Scientist: A lone tryptophan sits beside an acidic loop in our target, a TerB family tellurite resistance protein from Pectobacteriaceae. What suits such a site?

The target sequence is: MSDANLKYAALVGLLSSLDDNVVTDEEYELIKNRNINNDVEQEDIIELIVIPWFKEYSFDAKGKVMQSLELAINNSNLDDVFNQVDFVFNCEVLDKKNFLVRIKSALDKYI

The starting minibinder, 88 residues long, is: LSPAEEAALSKDILRRGKKALKQVEYLEDVADGYGIPTGIFDELYAITAKLLDPAVPNAEKLEYLKRYRDVYRPILRYMPAMIPKLSQ

A model of the two together, with the target as the first chain:
Amino acid sequence: MSDANLKYAALVGLLSSLDDNVVTDEEYELIKNRNINNDVEQEDIIELIVIPWFKEYSFDAKGKVMQSLELAINNSNLDDVFNQVDFVFNCEVLDKKNFLVRIKSALDKYI
Amino acid sequence: LSPAEEAALSKDILRRGKKALKQVEYLEDVADGYGIPTGIFDELYAITAKLLDPAVPNAEKLEYLKRYRDVYRPILRYMPAMIPKLSQ
Repeated sequence: MSDANLKYAALVGLLSSLDDNVVTDEEYELIKNRNINNDVEQEDIIELIVIPWFKEYSFDAKGKVMQSLELAINNSNLDDVFNQVDFVFNCEVLDKKNFLVRIKSALDKYI
Repeated sequence: LSPAEEAALSKDILRRGKKALKQVEYLEDVADGYGIPTGIFDELYAITAKLLDPAVPNAEKLEYLKRYRDVYRPILRYMPAMIPKLSQ
């Protein structure tokens, strides 16, 4: 087991809200026609799926997620994080770092 | 379903089952690294074995996928609270 697995585990948990084996039918219907690589539609996906997951976390869990997210944003290789999630999207996330930065910006409202 | 549709479904289930197994292995490694009891993953492993078993019909595998989600989602929501604060 690598230190990367331990450092990014809380973030992987949050991103797993978008995993093909996790998303409910109701959640999928909300986002199925959105393109994760379109700026406005990416923000919609974050607000519709990721934010509700984050809001249900305890204060302590939110802190661990935010710290894990900051570590990932400052890392030059995000494969250790993104490869752990089987995203529901029809395409790869092209700009992984920007996606994480946008998630962080959205989550800052709910700390 | 047509034979072609059944074959496509079988391929998709196999893909999802292989990904699920890797995800459970990842979470178990994380849990073990933090001293979290790993017995909570036993049912998830059993489900992935069914998804990967060629003798199990697609209709039954679809029910296993629903059960997988029902077991997996609470674990994902609960584990961050059990992870020590990152200090690095």

Colleague: Binder helix 1 runs past target N5, D20 and D86, while helix 3 covers target V22 and that tryptophan, W53. Every structure and effect here is computed, not measured, with effects judged by a prediction model's interface score.

Scientist: Binder K19, in helix 1, rests against target D86. What does K19A do?

Colleague: The design is predicted to bind more tightly and becomes the current lead. Alanine still touches D86, and binder K22 gains a hydrogen bond to the target's N83 backbone. A small side chain may fit better here.

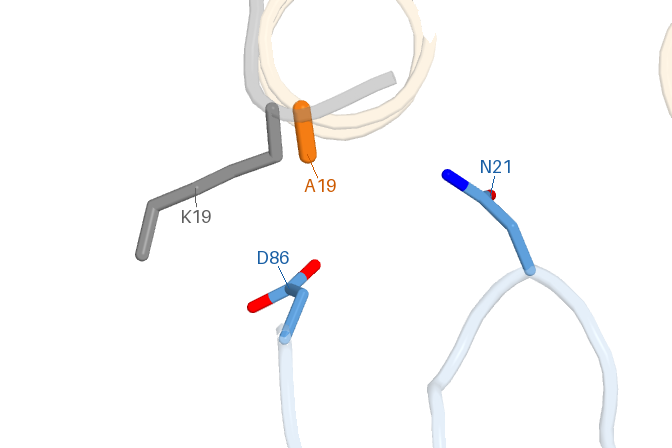
K19A is shown near target N21 and D86, with the old side chain gray, the new one orange and target residues blue. The close-ups each come from a single predicted structure, whose polar contacts are dashed; only those that persist from model to model count as bonds in the text.

Scientist: And A19L+D29T+R77E? Binder A19 meets target D86, D29 touches target M1 and hydrogen-bonds to N5, and R77 lies against target W53 and E56.

Colleague: The predicted effect is strongly negative. L19 and T29 keep those contacts, while E77 retains W53 but loses E56. Repulsion between the glutamates or crowding by leucine could contribute, though neither is isolated.

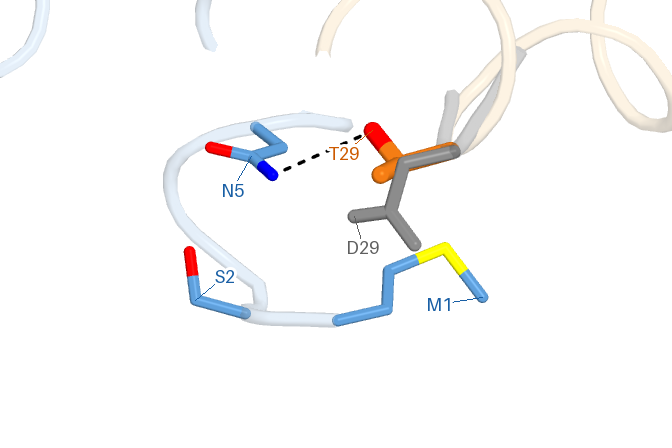
D29T is shown with target M1, S2 and N5.

Scientist: In helix 3, the backbone of binder A81 hydrogen-bonds to target K64. What about A81E?

Colleague: The score is essentially unchanged, so alanine stays. Glutamate adds hydrogen bonds to target S58 and contact with A61, perhaps only repaying the cost of shedding water.

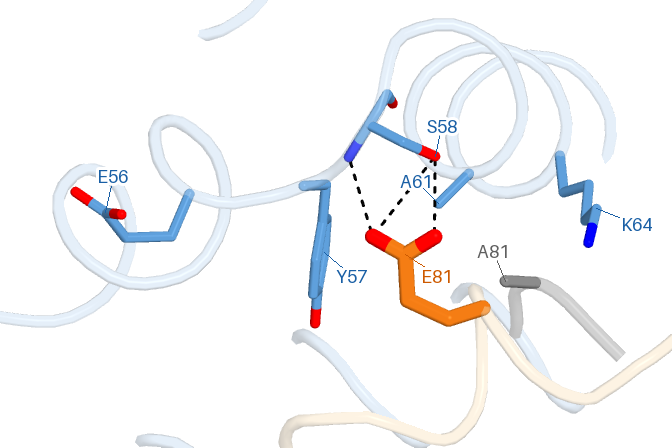
A81E is shown with target E56, Y57, S58, A61 and K64.

Scientist: Take Y26L+I83A. Binder Y26 hydrogen-bonds to the target's N5 backbone and lies against V12 and Q84, while I83 touches target A10.

Colleague: The calculation disfavors the pair. L26 reaches only Q84, and A83 loses A10 while keeping a backbone bond to target K64. Either shortening could leave the surface less well filled.

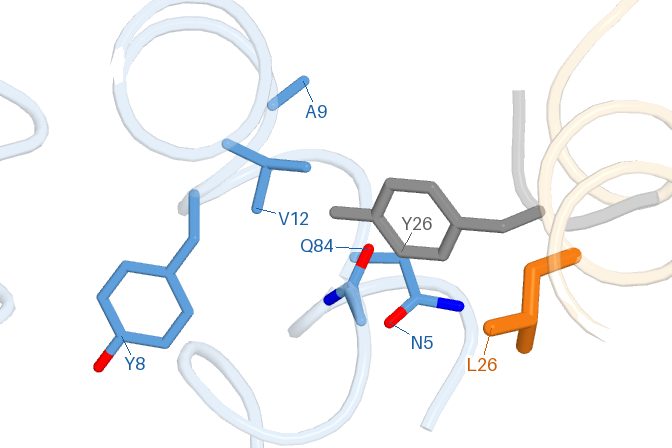
Y26L is shown with target N5, Y8, A9, V12 and Q84.

Scientist: Binder A20 just grazes target N21. How does A20L fare?

Colleague: It is predicted to bind much more weakly. Leucine presses against N21, and the backbone of binder R16 loses its hydrogen bond to that residue. The added bulk probably disturbs the fit against the loop.

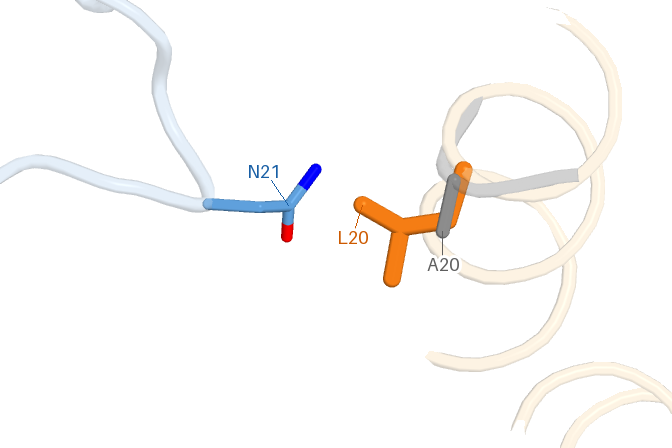
A20L is shown beside target N21.

Scientist: What of D29V+P84Q? Binder D29 engages target M1 and N5, and P84 brushes target K64.

Colleague: That design is inferior by the score. Valine cannot keep the N5 hydrogen bond. The new glutamine meets target D60 and K64, but nearby binder backbone bonds to target K64 and Q67 disappear. Either loss might matter.

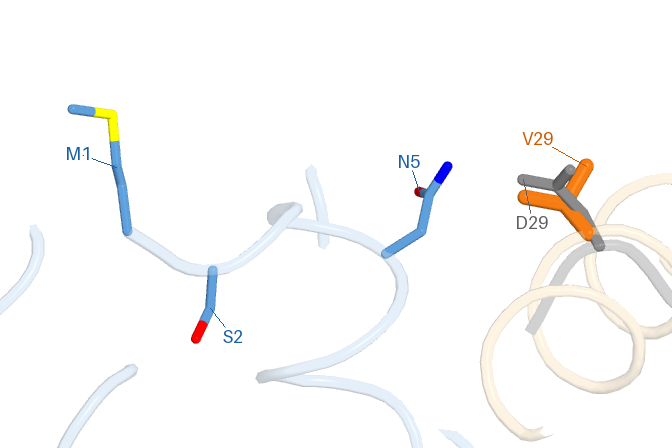
D29V is shown with target M1, S2 and N5.

Scientist: Binder K22 bonds to the target's N83 backbone, and K85 skims target K64 and Q67. What happens with K22Y+K85A?

Colleague: Predicted binding weakens. Tyrosine bonds to target Q84 instead, while A85 remains peripheral. Losing the N83 bond is a plausible but unseparated cause.

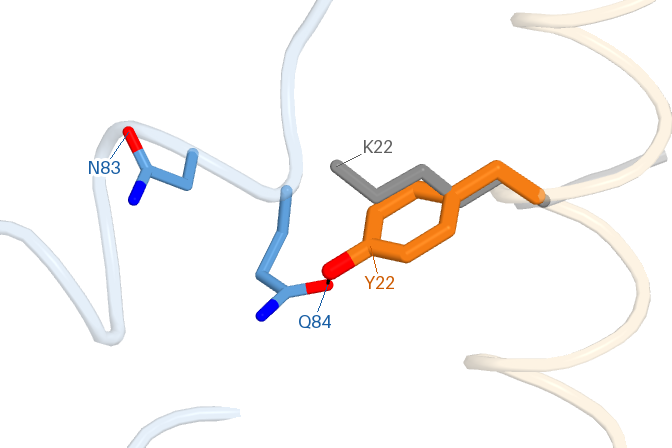
K22Y is shown with target N83 and Q84.

Scientist: And Y72F+K85R, where binder Y72 rests on target V22 and K85 sits at the rim?

Colleague: The calculation has no real preference, and the current lead stands. Phenylalanine keeps V22, and arginine only brushes the target. The tyrosine hydroxyl appears dispensable.

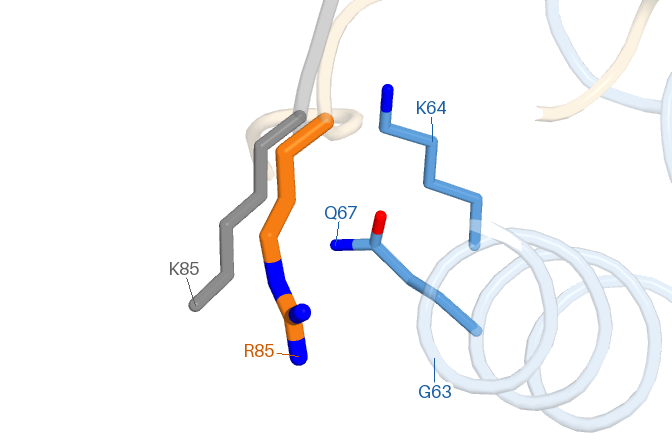
K85R is shown with target G63, K64 and Q67.

Scientist: Consider R15K+Y26K+L65I. Binder R15 forms salt bridges with target D20 and D86, Y26 spans target N5, V12 and Q84, and L65 grazes target N21.

Colleague: This is strongly disfavored by the calculation. None of the replacements holds a steady target contact. Lysine may lack both arginine's ability to bridge the acids and tyrosine's broad packing surface, but the individual costs are unknown.

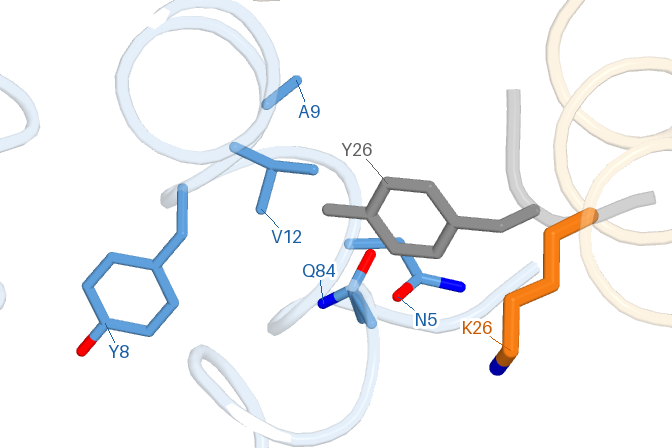
Y26K is shown with target N5, Y8, A9, V12 and Q84.

Scientist: What about R15V+R16K+D29L? Binder R15 bridges those acids, R16 pairs with target D20 and hydrogen-bonds to its backbone and to N21, and D29 bonds to target N5.

Colleague: The predicted effect is negative. V15 loses the salt bridges and L29 the N5 bond. K16 keeps the D20 salt bridge and its own backbone bond to N21 but loses the other hydrogen bonds, suggesting that charge replaces only part of arginine's role.

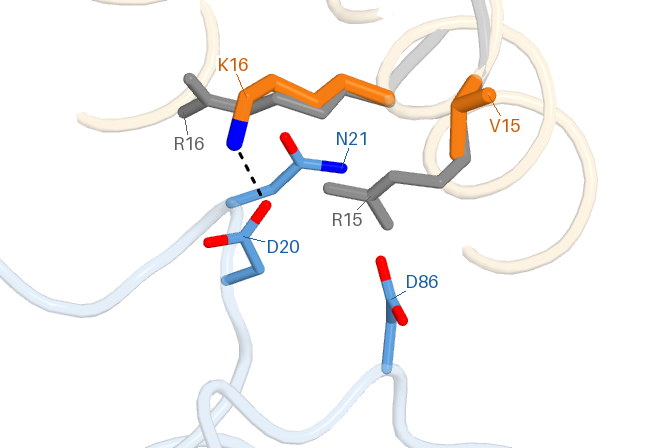
R16K and R15V are shown with target D20, N21 and D86.

Scientist: Binder R77 lies on target W53 and E56, while K85 lightly touches target K64 and Q67. How does R77P+K85E compare?

Colleague: It is superior by the score, and both mutations enter the current lead. Proline keeps W53, and E85 has no steady partner. Binder M79 gains target A9 and G13, and P80 gains target A10. Proline may reshape helix 3 usefully, though the charge reversal could also contribute.

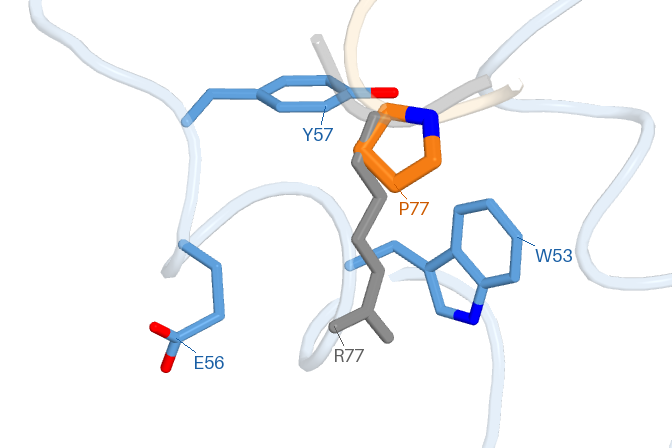
R77P is shown with target W53, E56 and Y57.

Scientist: Now R16N+K22Y+S87Y. Binder R16 holds target D20 and N21, K22 bonds to target N83, and S87 has no regular partner.

Colleague: Much weaker binding is predicted. The binder cannot be placed reliably, so there are no new contacts to interpret. Losing the arginine's network is one possible cause.

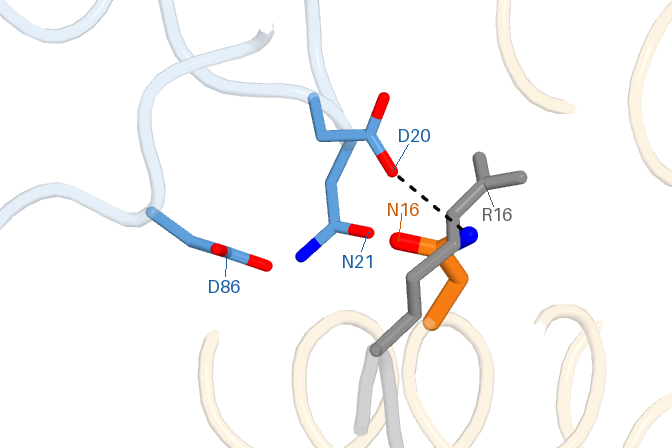
R16N is shown with target D20, N21 and D86.

Scientist: What does R69K+R73E+L76Y do? Binder R69 and R73 bond to the target backbone at V23 and V22, respectively. R73 also meets target E27 and W53, and L76 nestles among target S16, V22 and W53.

Colleague: The design is far inferior by the score and docks differently. K69 and E73 lack stable contacts, and Y76 bonds to target D60. Repulsion from target E27 or an oversized ring could each disrupt the original fit.

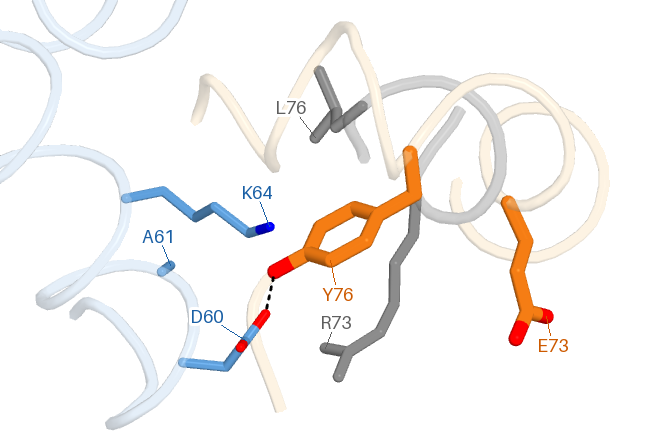
L76Y and R73E are shown with target D60, A61 and K64, with the old binder laid onto the new pose.

Scientist: And R16Y+Y68Q+S87A? Binder R16 grips target D20 and N21, Y68 also touches N21, and S87 makes no lasting contact.

Colleague: The calculation heavily disfavors it, and its placement is uncertain. Altering both of those partners of N21 may loosen the hold on the loop.

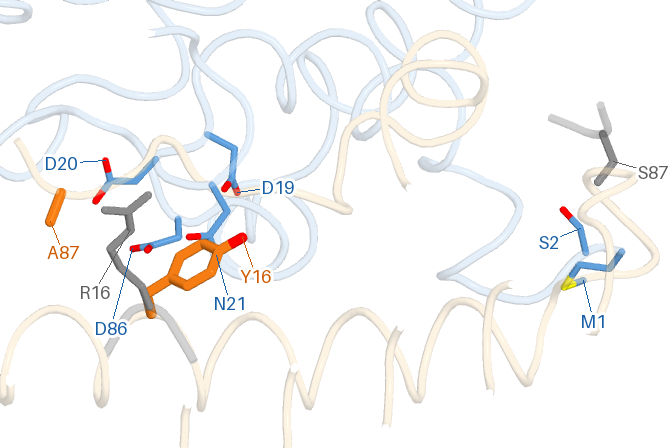
R16Y and S87A are laid onto the earlier design's pose, with target M1, S2, D19, D20, N21 and D86.

Scientist: Binder D32, in helix 1, has no consistent target contact. What about D32K?

Colleague: Its predicted effect is negative. Lysine has no steady partner either, and the contacts do not explain the decline.

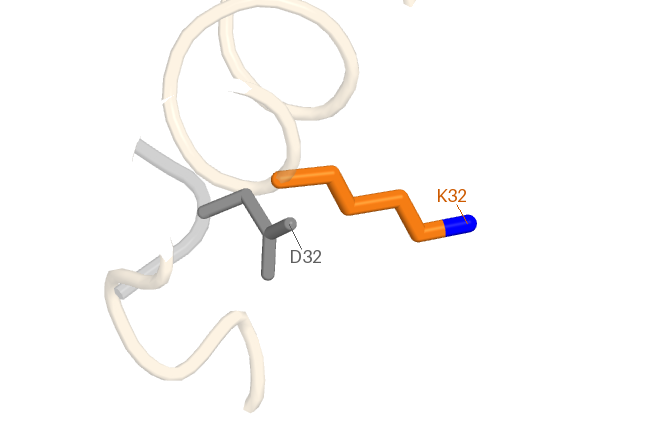
D32K is shown with no target residue close enough to draw.

Scientist: Binder P80 touches target A10, A61 and K64, with a backbone bond to K64. What does P80V change?

Colleague: Predicted binding stays about level, so the mutation is not kept. Valine retains the backbone bond and reaches target Y57, but binder P77 loses target W53, and M79 loses target A9 and G13. The gains and losses may cancel.

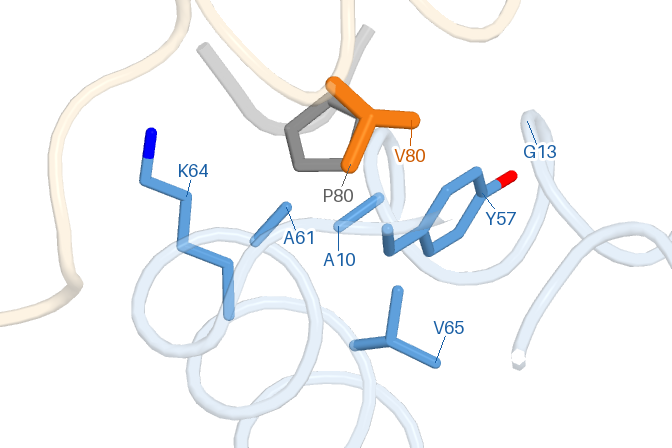
P80V is shown with target A10, G13, Y57, A61, K64 and V65.

Scientist: Take R16E+L76A, where binder R16 engages target D20 and N21, and L76 covers target S16, V22 and W53.

Colleague: The predicted effect is large and negative, with no dependable arrangement of the complex. Placing an acid beside D20 and removing hydrophobic bulk could both be costly.

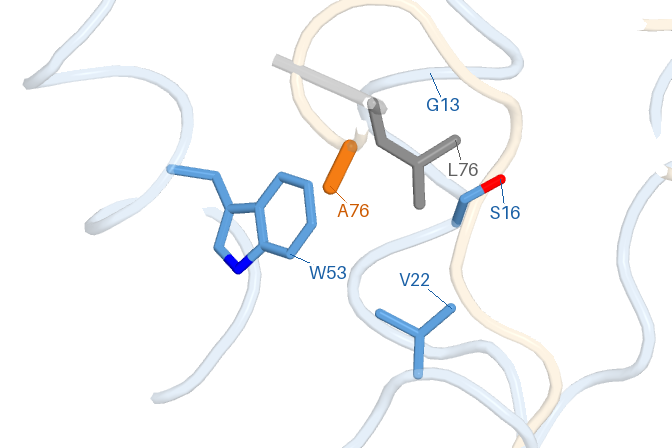
L76A is laid onto the earlier design's pose, with target G13, S16, V22 and W53.

Scientist: What about P80V+A81E+P84A? Binder P80 sits against target A10, A61 and K64, while A81 and P84 only graze K64.

Colleague: The calculation favors this design, making it the current lead. V80 contacts target A10, G13 and Y57, E81 hydrogen-bonds to target S58, and A84 meets target D60 and A61. P80V alone is neutral, as is A81E on an earlier lead, and P84A is never isolated. Removing both prolines may let the segment settle against the target.

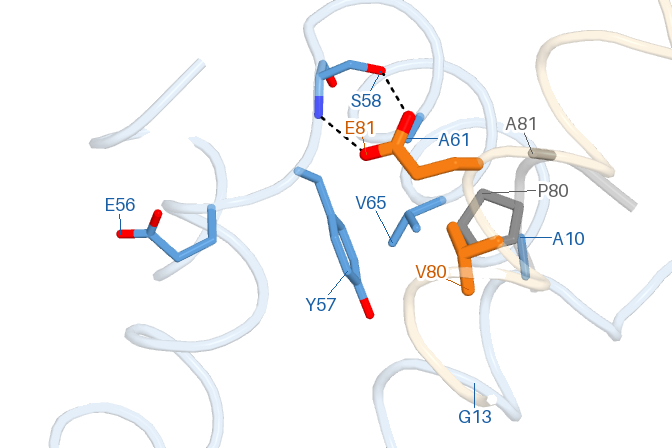
P80V and A81E are shown with target A10, G13, E56, Y57, S58, A61 and V65.

Scientist: Which design is best overall?

Colleague: That one, carrying K19A+R77P+P80V+A81E+P84A+K85E. It is predicted to bind far more tightly than the start, with a confidently modelled interface.

Its sequence is: LSPAEEAALSKDILRRGKAALKQVEYLEDVADGYGIPTGIFDELYAITAKLLDPAVPNAEKLEYLKRYRDVYRPILPYMVEMIAELSQ

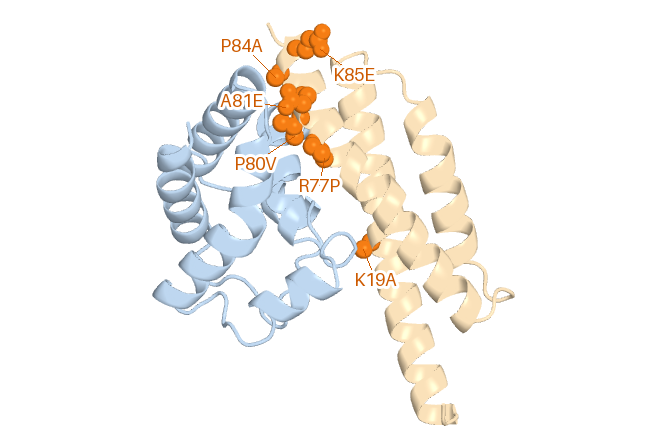
The final complex has the target pale blue and the binder pale orange, with side chains that differ from the start as orange spheres.

Scientist: So what does this target want from a binder?

Colleague: On helix 1, the predictions favor arginines at 15 and 16 facing target D20, N21 and D86, with small alanines at 19 and 20. They also favor retaining binder K22 for the bond to target N83, and Y26 and D29 around target N5.

On helix 3, they favor R69 and R73 bonding to the target loop's backbone, an aromatic ring at 72 against target V22, and L76 and P77 against target W53. Binder V80, E81 and A84 are favored together, supplying compact packing and hydrogen bonds to target S58.

The predictions argue against bulk at binder position 20 and lysine at 32, each tested alone. They also discourage replacing the arginines at 15, 16, 69 and 73 or the ring at 26, though that advice rests on combined mutations.